The target was a YlmC/YmxH family sporulation protein from Orenia metallireducens, possibly a single domain of it: MHPRDEKLLELLMILQKKGDVCVTVISGVECCKYTGVIDQIFDDCYLVLDSGKGVKIYVPIDCIYKIIYYIDDHQLCIFERN

The starting design was an 88-residue minibinder: PLLQELQESVDRFQSLLNQAEAVKDTDPDRFIDLMDQAIHVFVYTLDLLERVDGSDPEVKALKDRKIELVNNSYNPIFKDYFDSFDNN

Backbone model:
Amino acid sequence: MHPRDEKLLELLMILQKKGDVCVTVISGVECCKYTGVIDQIFDDCYLVLDSGKGVKIYVPIDCIYKIIYYIDDHQLCIFERN
Amino acid sequence: PLLQELQESVDRFQSLLNQAEAVKDTDPDRFIDLMDQAIHVFVYTLDLLERVDGSDPEVKALKDRKIELVNNSYNPIFKDYFDSFDNN
């Protein structure tokens, strides 16, 4: 795993352990945006988001370009790659 | 109390970001260590913010200060932190 992806995995594990963290994840081309609560990290390769009503979204971690955390009406970028 | 813990965590976050910015061009290993600590403090502060009384004016001021720190300091150096791992 690329060292940047290892550090991203570490960040995601910290957020998953905190619980109830809602994020928007931008994956691949900008049109691929997923919003949900961080549910789990699957096989150290996928971020699993709970988008509500039992719908789970599997996002490959090495395809994540940006993660936005929402706090009240503010958006905080907590991960970005070029 | 939670309010004092929140204030201390925001102060620590600011201190870590200031130190990381000061060394990012001269001590890459120290920069990475400081940013690793800053990330943990950031997440801890998020946890505290969910548990404190949000109607307390002092809590609102600390939340606003943290948001400003993230937008003005953490976000600019955050990209440098993750980019530092691209050259391996």
């Amino acid at each position: 795993m690329h060292p940047r992806d290892e550090k991203l995995l570490e960040l995601l594990m910290i957020l998953q352990k905190k619980g109830d963290v809602c994020v928007t994840v931008i994956s691949g081309v900008e049109c691929c945006k997923y919003t949900g609560v961080i549910d789990q990290i699957f096989d150290d390769c996928y971020l699993v988001l709970d988008s509500g009503k039992g719908v789970k979204i599997y996002v490959p971690i090495d395809c994540i370009y940006k993660i936005i955390y929402y706090i009240d009406d503010h958006q905080l970028c907590i991960f970005e790659r070029n | 109390p939670l309010l004092q813990e929140l204030q201390e965590s925001v102060d620590r976050f600011q201190s870590l970001l200031n130190q990381a910015e000061a060394v990012k061009d001269t001590d890459p290993d120290r920069f990475i260590d400081l940013m690793d600590q800053a990330i943990h403090v950031f997440v801890y502060t998020l946890d505290l913010l969910e548990r404190v009384d949000g109607s307390d004016p002092e809590v609102k001021a600390l939340k606003d200060r943290k948001i400003e720190l993230v937008n003005n300091s953490y976000n600019p150096i955050f990209k440098d932190y993750f980019d530092s791992f691209d050259n391996n």

The site combined a helical stretch of the target, from Pro3 to Lys18, with strands and a loop from Tyr69 to Glu80. The binder faced it with its second and third helices. Every structure and binding verdict here came from computed predictions of the interface, and none was measured.

The first design swapped Phe82 to Asp and Phe85 to His. Against the starting design, the first incumbent, it was predicted to be a far poorer binder. In the binder's third helix, Phe82 had rested against the target's Arg4, Lys7 and Phe79, and Phe85 against Pro3, Arg4 and Lys7. The variant could not be placed reliably, and the loss could not be assigned to either swap.

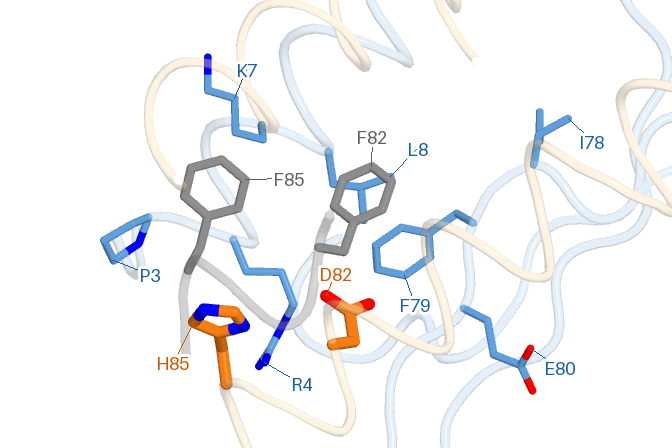
Phe82 to Asp and Phe85 to His, laid onto the earlier pose near the target's Pro3, Arg4, Lys7 and Phe79, with old side chains gray, new ones orange and target residues blue. Each close-up shows one of several predicted models, with close polar atoms joined by dashes; the description keeps to bonds found in a majority of the models.

Next came Phe82 to Glu alone, which the model said greatly weakened the interface. No dependable pose emerged. An acid might seem suited to the target's Arg4 and Lys7, but the old ring had probably used their long hydrocarbon stems, along with Phe79, as a nonpolar surface.

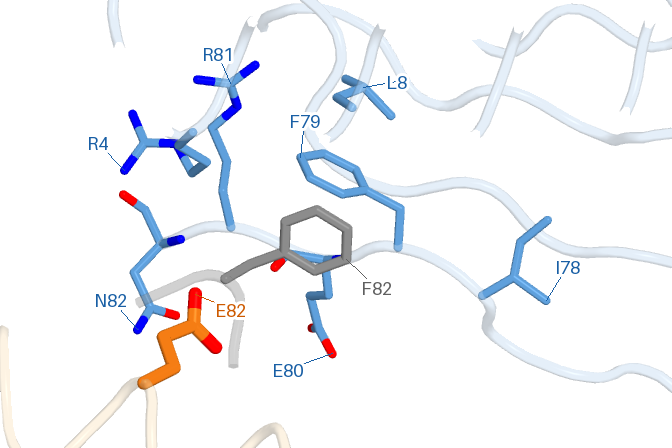
Phe82 to Glu, laid onto the earlier pose near the target's Arg4, Leu8 and Phe79.

Binding-wise, the Asp36 to Ser variant was predicted to be impaired. Asp36, in the second helix, had formed a salt bridge with the target's Lys7. Serine is shorter and uncharged, so losing that pairing was a likely cause, though the new pose was uncertain.

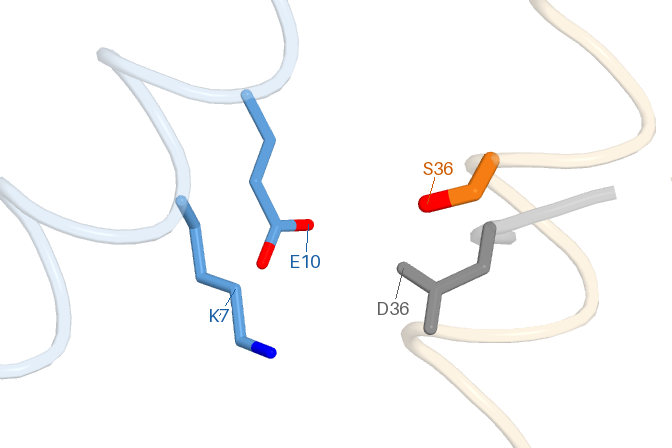
Asp36 to Ser, with the target's Lys7 and Glu10.

Against the incumbent, Asp47 to Trp was predicted to give a poorer binder. This second-helix aspartate had only grazed the target's Lys18, and the variant's placement was unreliable. The contacts did not explain the loss, although removing a negative charge near a lysine may have contributed.

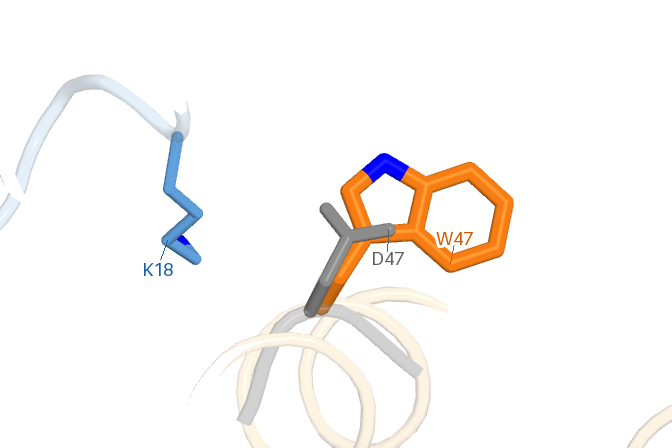
Asp47 to Trp, with the target's Lys18.

The model said Phe85 to Trp weakened the interface. With no trustworthy pose, one could only infer that the larger ring fitted less well where phenylalanine had lain across the target's Pro3, Arg4 and Lys7.

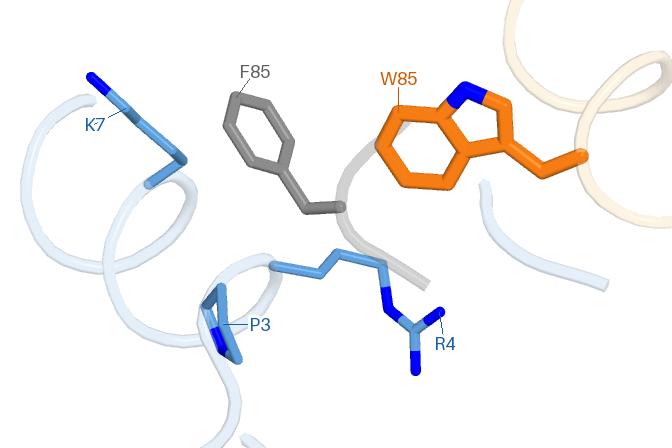
Phe85 to Trp, laid onto the earlier pose beside the target's Pro3, Arg4 and Lys7.

For Asp86 to Glu, predicted binding was impaired. Asp86, in the loop after the third helix, had made a salt bridge with the target's Arg4. The swap kept the charge and added a methylene, hinting that reach mattered, but the pose was too uncertain to confirm this.

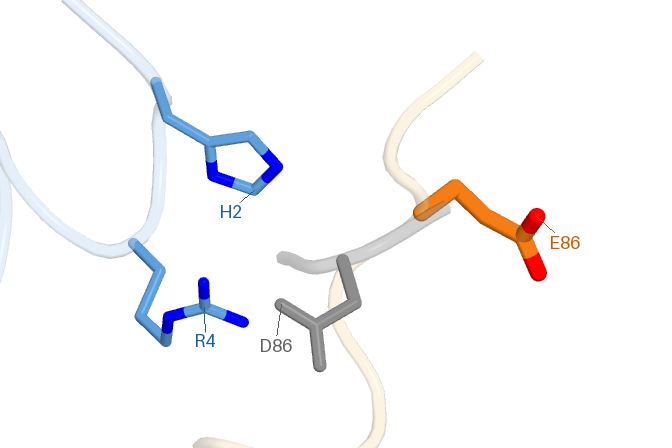
Asp86 to Glu, laid onto the earlier pose beside the target's His2 and Arg4.

Together, Phe85 to Trp and Asp86 to Trp were predicted to leave a far poorer binder, with no settled pose. The drop exceeded that for Trp85 alone, suggesting an extra cost from replacing the acidic partner of the target's Arg4 with a bulky ring. The starting design remained the incumbent.

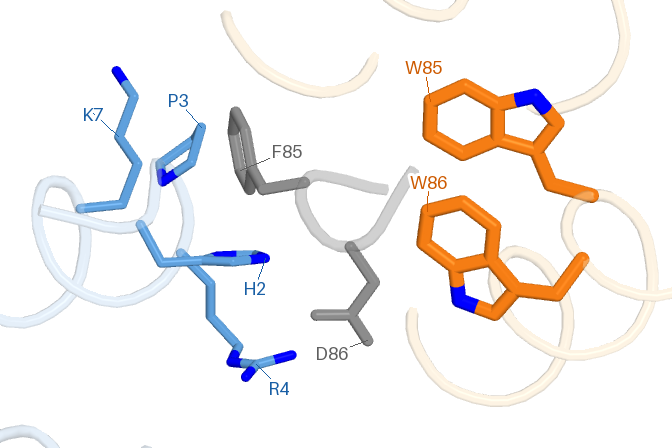
Phe85 to Trp and Asp86 to Trp, laid onto the earlier pose near the target's His2, Pro3, Arg4 and Lys7.

According to the model, Phe78 to Gln strengthened the interface. In the third helix, Phe78 had touched the target's Ile78 and Phe79, whereas glutamine kept only Phe79. Elsewhere, the binder's Tyr74 gained a hydrogen bond to the backbone of the target's Ile78, and its Lys79 gained a salt bridge with the target's Glu80. The slimmer, polar side chain may have let the helix settle against the strand. This design became the incumbent.

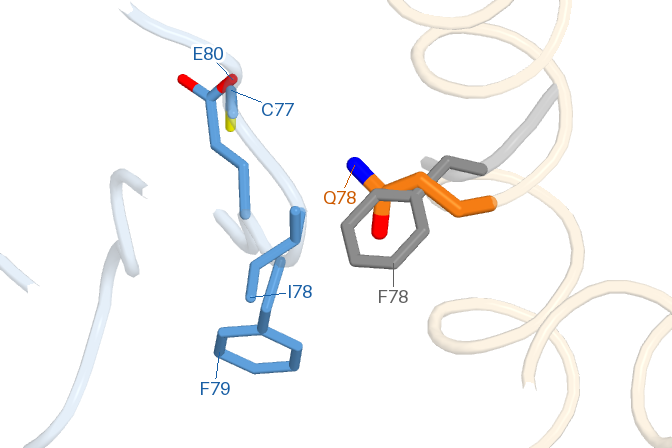
Phe78 to Gln, with the target's Cys77, Ile78, Phe79 and Glu80.

Binding-wise, the His40 to Gln variant was predicted to be about unchanged. His40, in the second helix, had leaned on the target's Ile14, which glutamine only brushed. That contact apparently contributed little, and the swap was not kept.

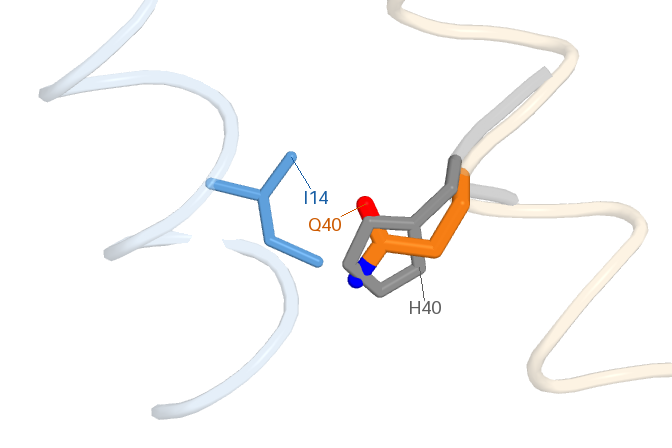
His40 to Gln, with the target's Ile14.

Glu50 to Met with Ile67 to Val was predicted to make a poorer binder than the incumbent. In the second helix, Glu50's salt bridge with the target's Lys18 gave way to a glancing methionine contact. In the third, the shorter valine retained the target's His74 and Leu76 but no longer reached Ile71. Either loss could have been responsible.

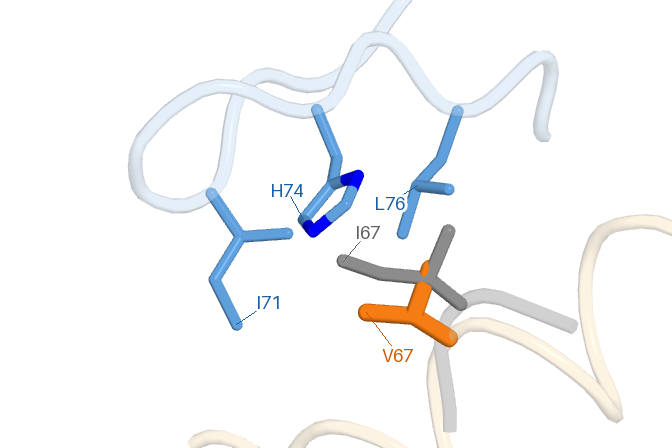
Ile67 to Val, with the target's Ile71, His74 and Leu76.

The model said Glu68 to Lys left the interface essentially intact. Neither side chain at this third-helix position held a consistent contact with the target, which probably explained why reversing the charge mattered so little. The incumbent stayed.

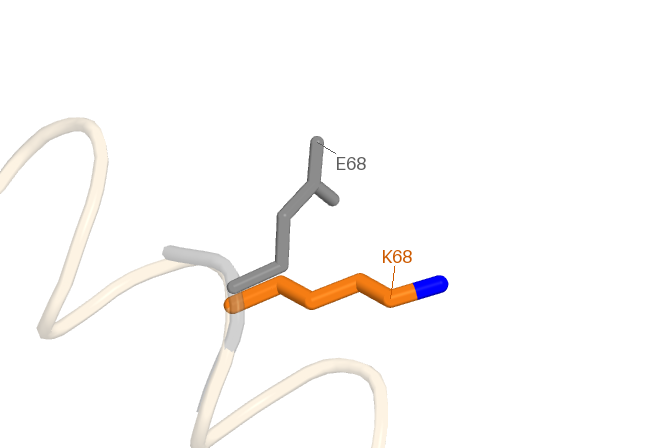
Glu68 to Lys, with no target residue close enough to draw.

With Glu68 to Lys and Phe82 to Trp combined, predicted binding was improved. Lys68 still had no stable partner, while Trp82 kept the target's Arg4, Lys7 and Phe79 and extended to Leu8 and Leu11. Since Lys68 alone had been neutral, the gain probably came from the larger ring covering more nonpolar surface. Other contacts shifted too: the binder's Glu50 gained a hydrogen bond to the target's Tyr69, while its Ile67 lost touch with Ile71. Both swaps entered the incumbent.

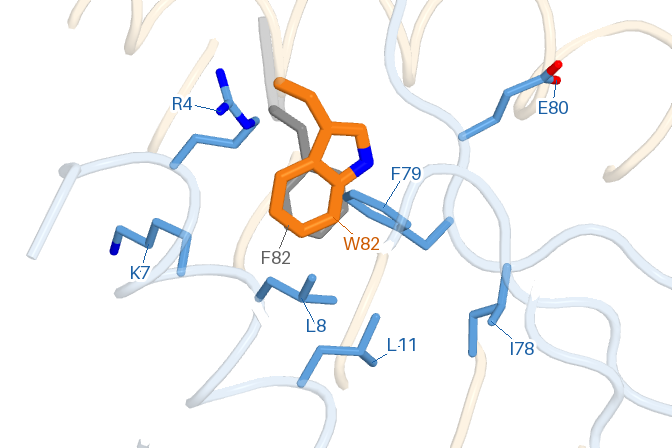
Phe82 to Trp, with the target's Arg4, Lys7, Leu8, Leu11 and Phe79.

Against that incumbent, Asn71 to His was predicted to give a far better binder. Asn71, in the third helix, had made no lasting contact. Histidine lay against the target's Leu76 and hydrogen-bonded to the backbone of Cys77, so its polar ring seemed to suit both the side chain and the edge of this strand. The binder also gained salt bridges from Asp47 to the target's Lys18 and from Lys60 to Asp73, although its Phe42 and Val70 left Leu76 and its Gln78 stopped resting on Phe79. His71 was carried forward.

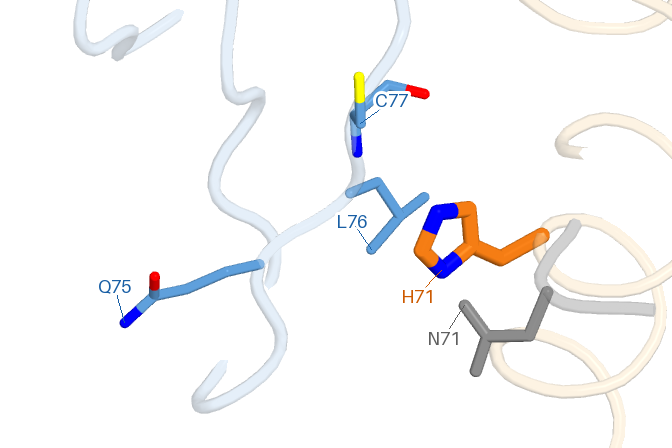
Asn71 to His, with the old binder laid onto the new pose beside the target's Gln75, Leu76 and Cys77.

The model said Tyr81 to Trp weakened the interface. This third-helix tyrosine had scarcely reached the target's Lys7, and tryptophan made fuller contact. The binder's Ile39 also gained the target's Leu11, and its Asp86 a hydrogen bond to His2. These added contacts did not explain the decline, and the swap was dropped.

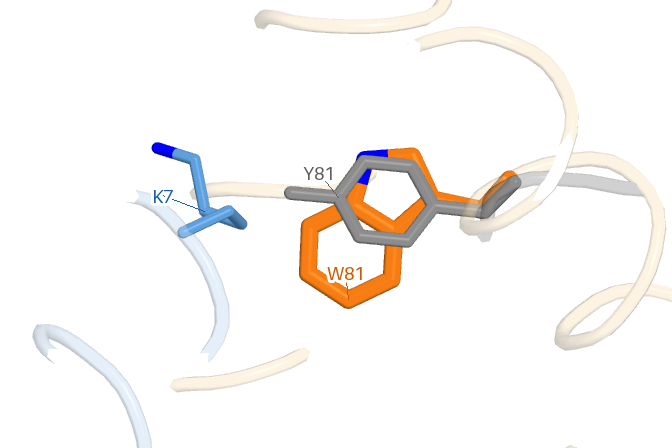
Tyr81 to Trp, with the target's Lys7.

Binding-wise, the Phe85 to Asp variant was predicted to be severely impaired. Phe85 had covered the target's Pro3, Arg4 and Lys7, with its backbone hydrogen-bonded to His2. Aspartate traded all this for a salt bridge with Lys7. Despite some new contacts elsewhere, the binder's Asp36 lost its own bridge to Lys7, and its Asp47 lost the one to Lys18. The new acid seemingly took over an existing partner while giving up nonpolar cover.

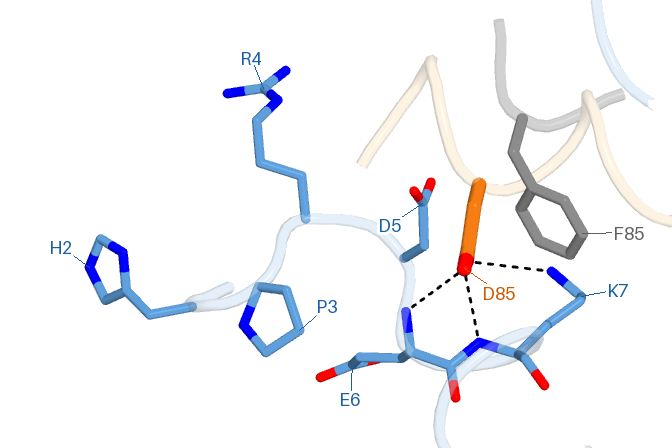
Phe85 to Asp, with the target's His2, Pro3, Arg4 and Lys7.

Gln78 to Ser with Phe85 to Met was predicted to leave the binder about as good as the incumbent. Gln78 had by then been touching the target's Ile78 and hydrogen-bonding to the backbone of Cys77 and Phe79, while serine made no regular contact. Met85 preserved the cover over Pro3, Arg4 and Lys7 without the backbone bond to His2, and the binder's Tyr81 moved against Lys7. Both swaps seemed tolerable, though their effects could have offset each other. Neither was kept.

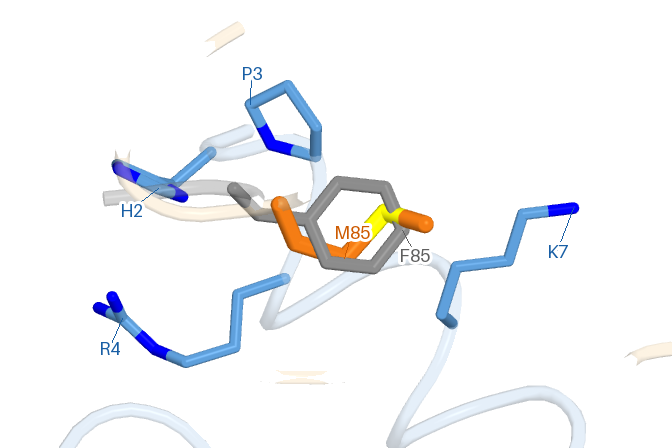
Phe85 to Met, with the target's His2, Pro3, Arg4 and Lys7.

The best design overall carried Glu68 to Lys, Asn71 to His, Phe78 to Gln and Phe82 to Trp. It had a confidently modelled interface and was predicted to bind far better than the start: PLLQELQESVDRFQSLLNQAEAVKDTDPDRFIDLMDQAIHVFVYTLDLLERVDGSDPEVKALKDRKIKLVHNSYNPIQKDYWDSFDNN

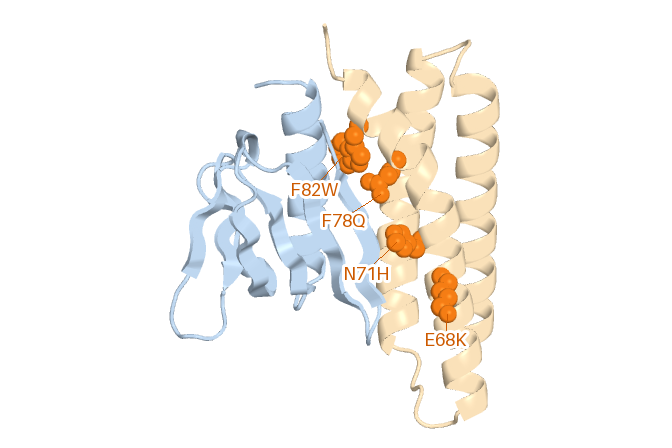
The final complex, with the target pale blue, the binder pale orange and the side chains that differ from the start as orange spheres.

Overall, the predictions favored nonpolar cover over the target's first helix. Binder position 82 did best as tryptophan, reaching the target's Leu8, Leu11 and Phe79. Position 85 suited phenylalanine, or possibly methionine, across Pro3, Arg4 and Lys7. Along the target's Leu76 to Phe79 strand, the predictions favored side chains able to hydrogen-bond to the backbone, above all histidine at binder position 71. Glutamine also beat phenylalanine at 78, though its own bonds may have been dispensable.

Around this core, the predictions favored keeping Asp36 for the target's Lys7, Asp86 for Arg4 and Asp47 near Lys18, with less certain support for Glu50 and Ile67. Positions 40 and 68 tolerated the swaps tried. The changes to avoid were acids at 82 or 85, despite the positive charges nearby, tryptophan at 47, 81 or 85, and a longer or bulkier residue at 86.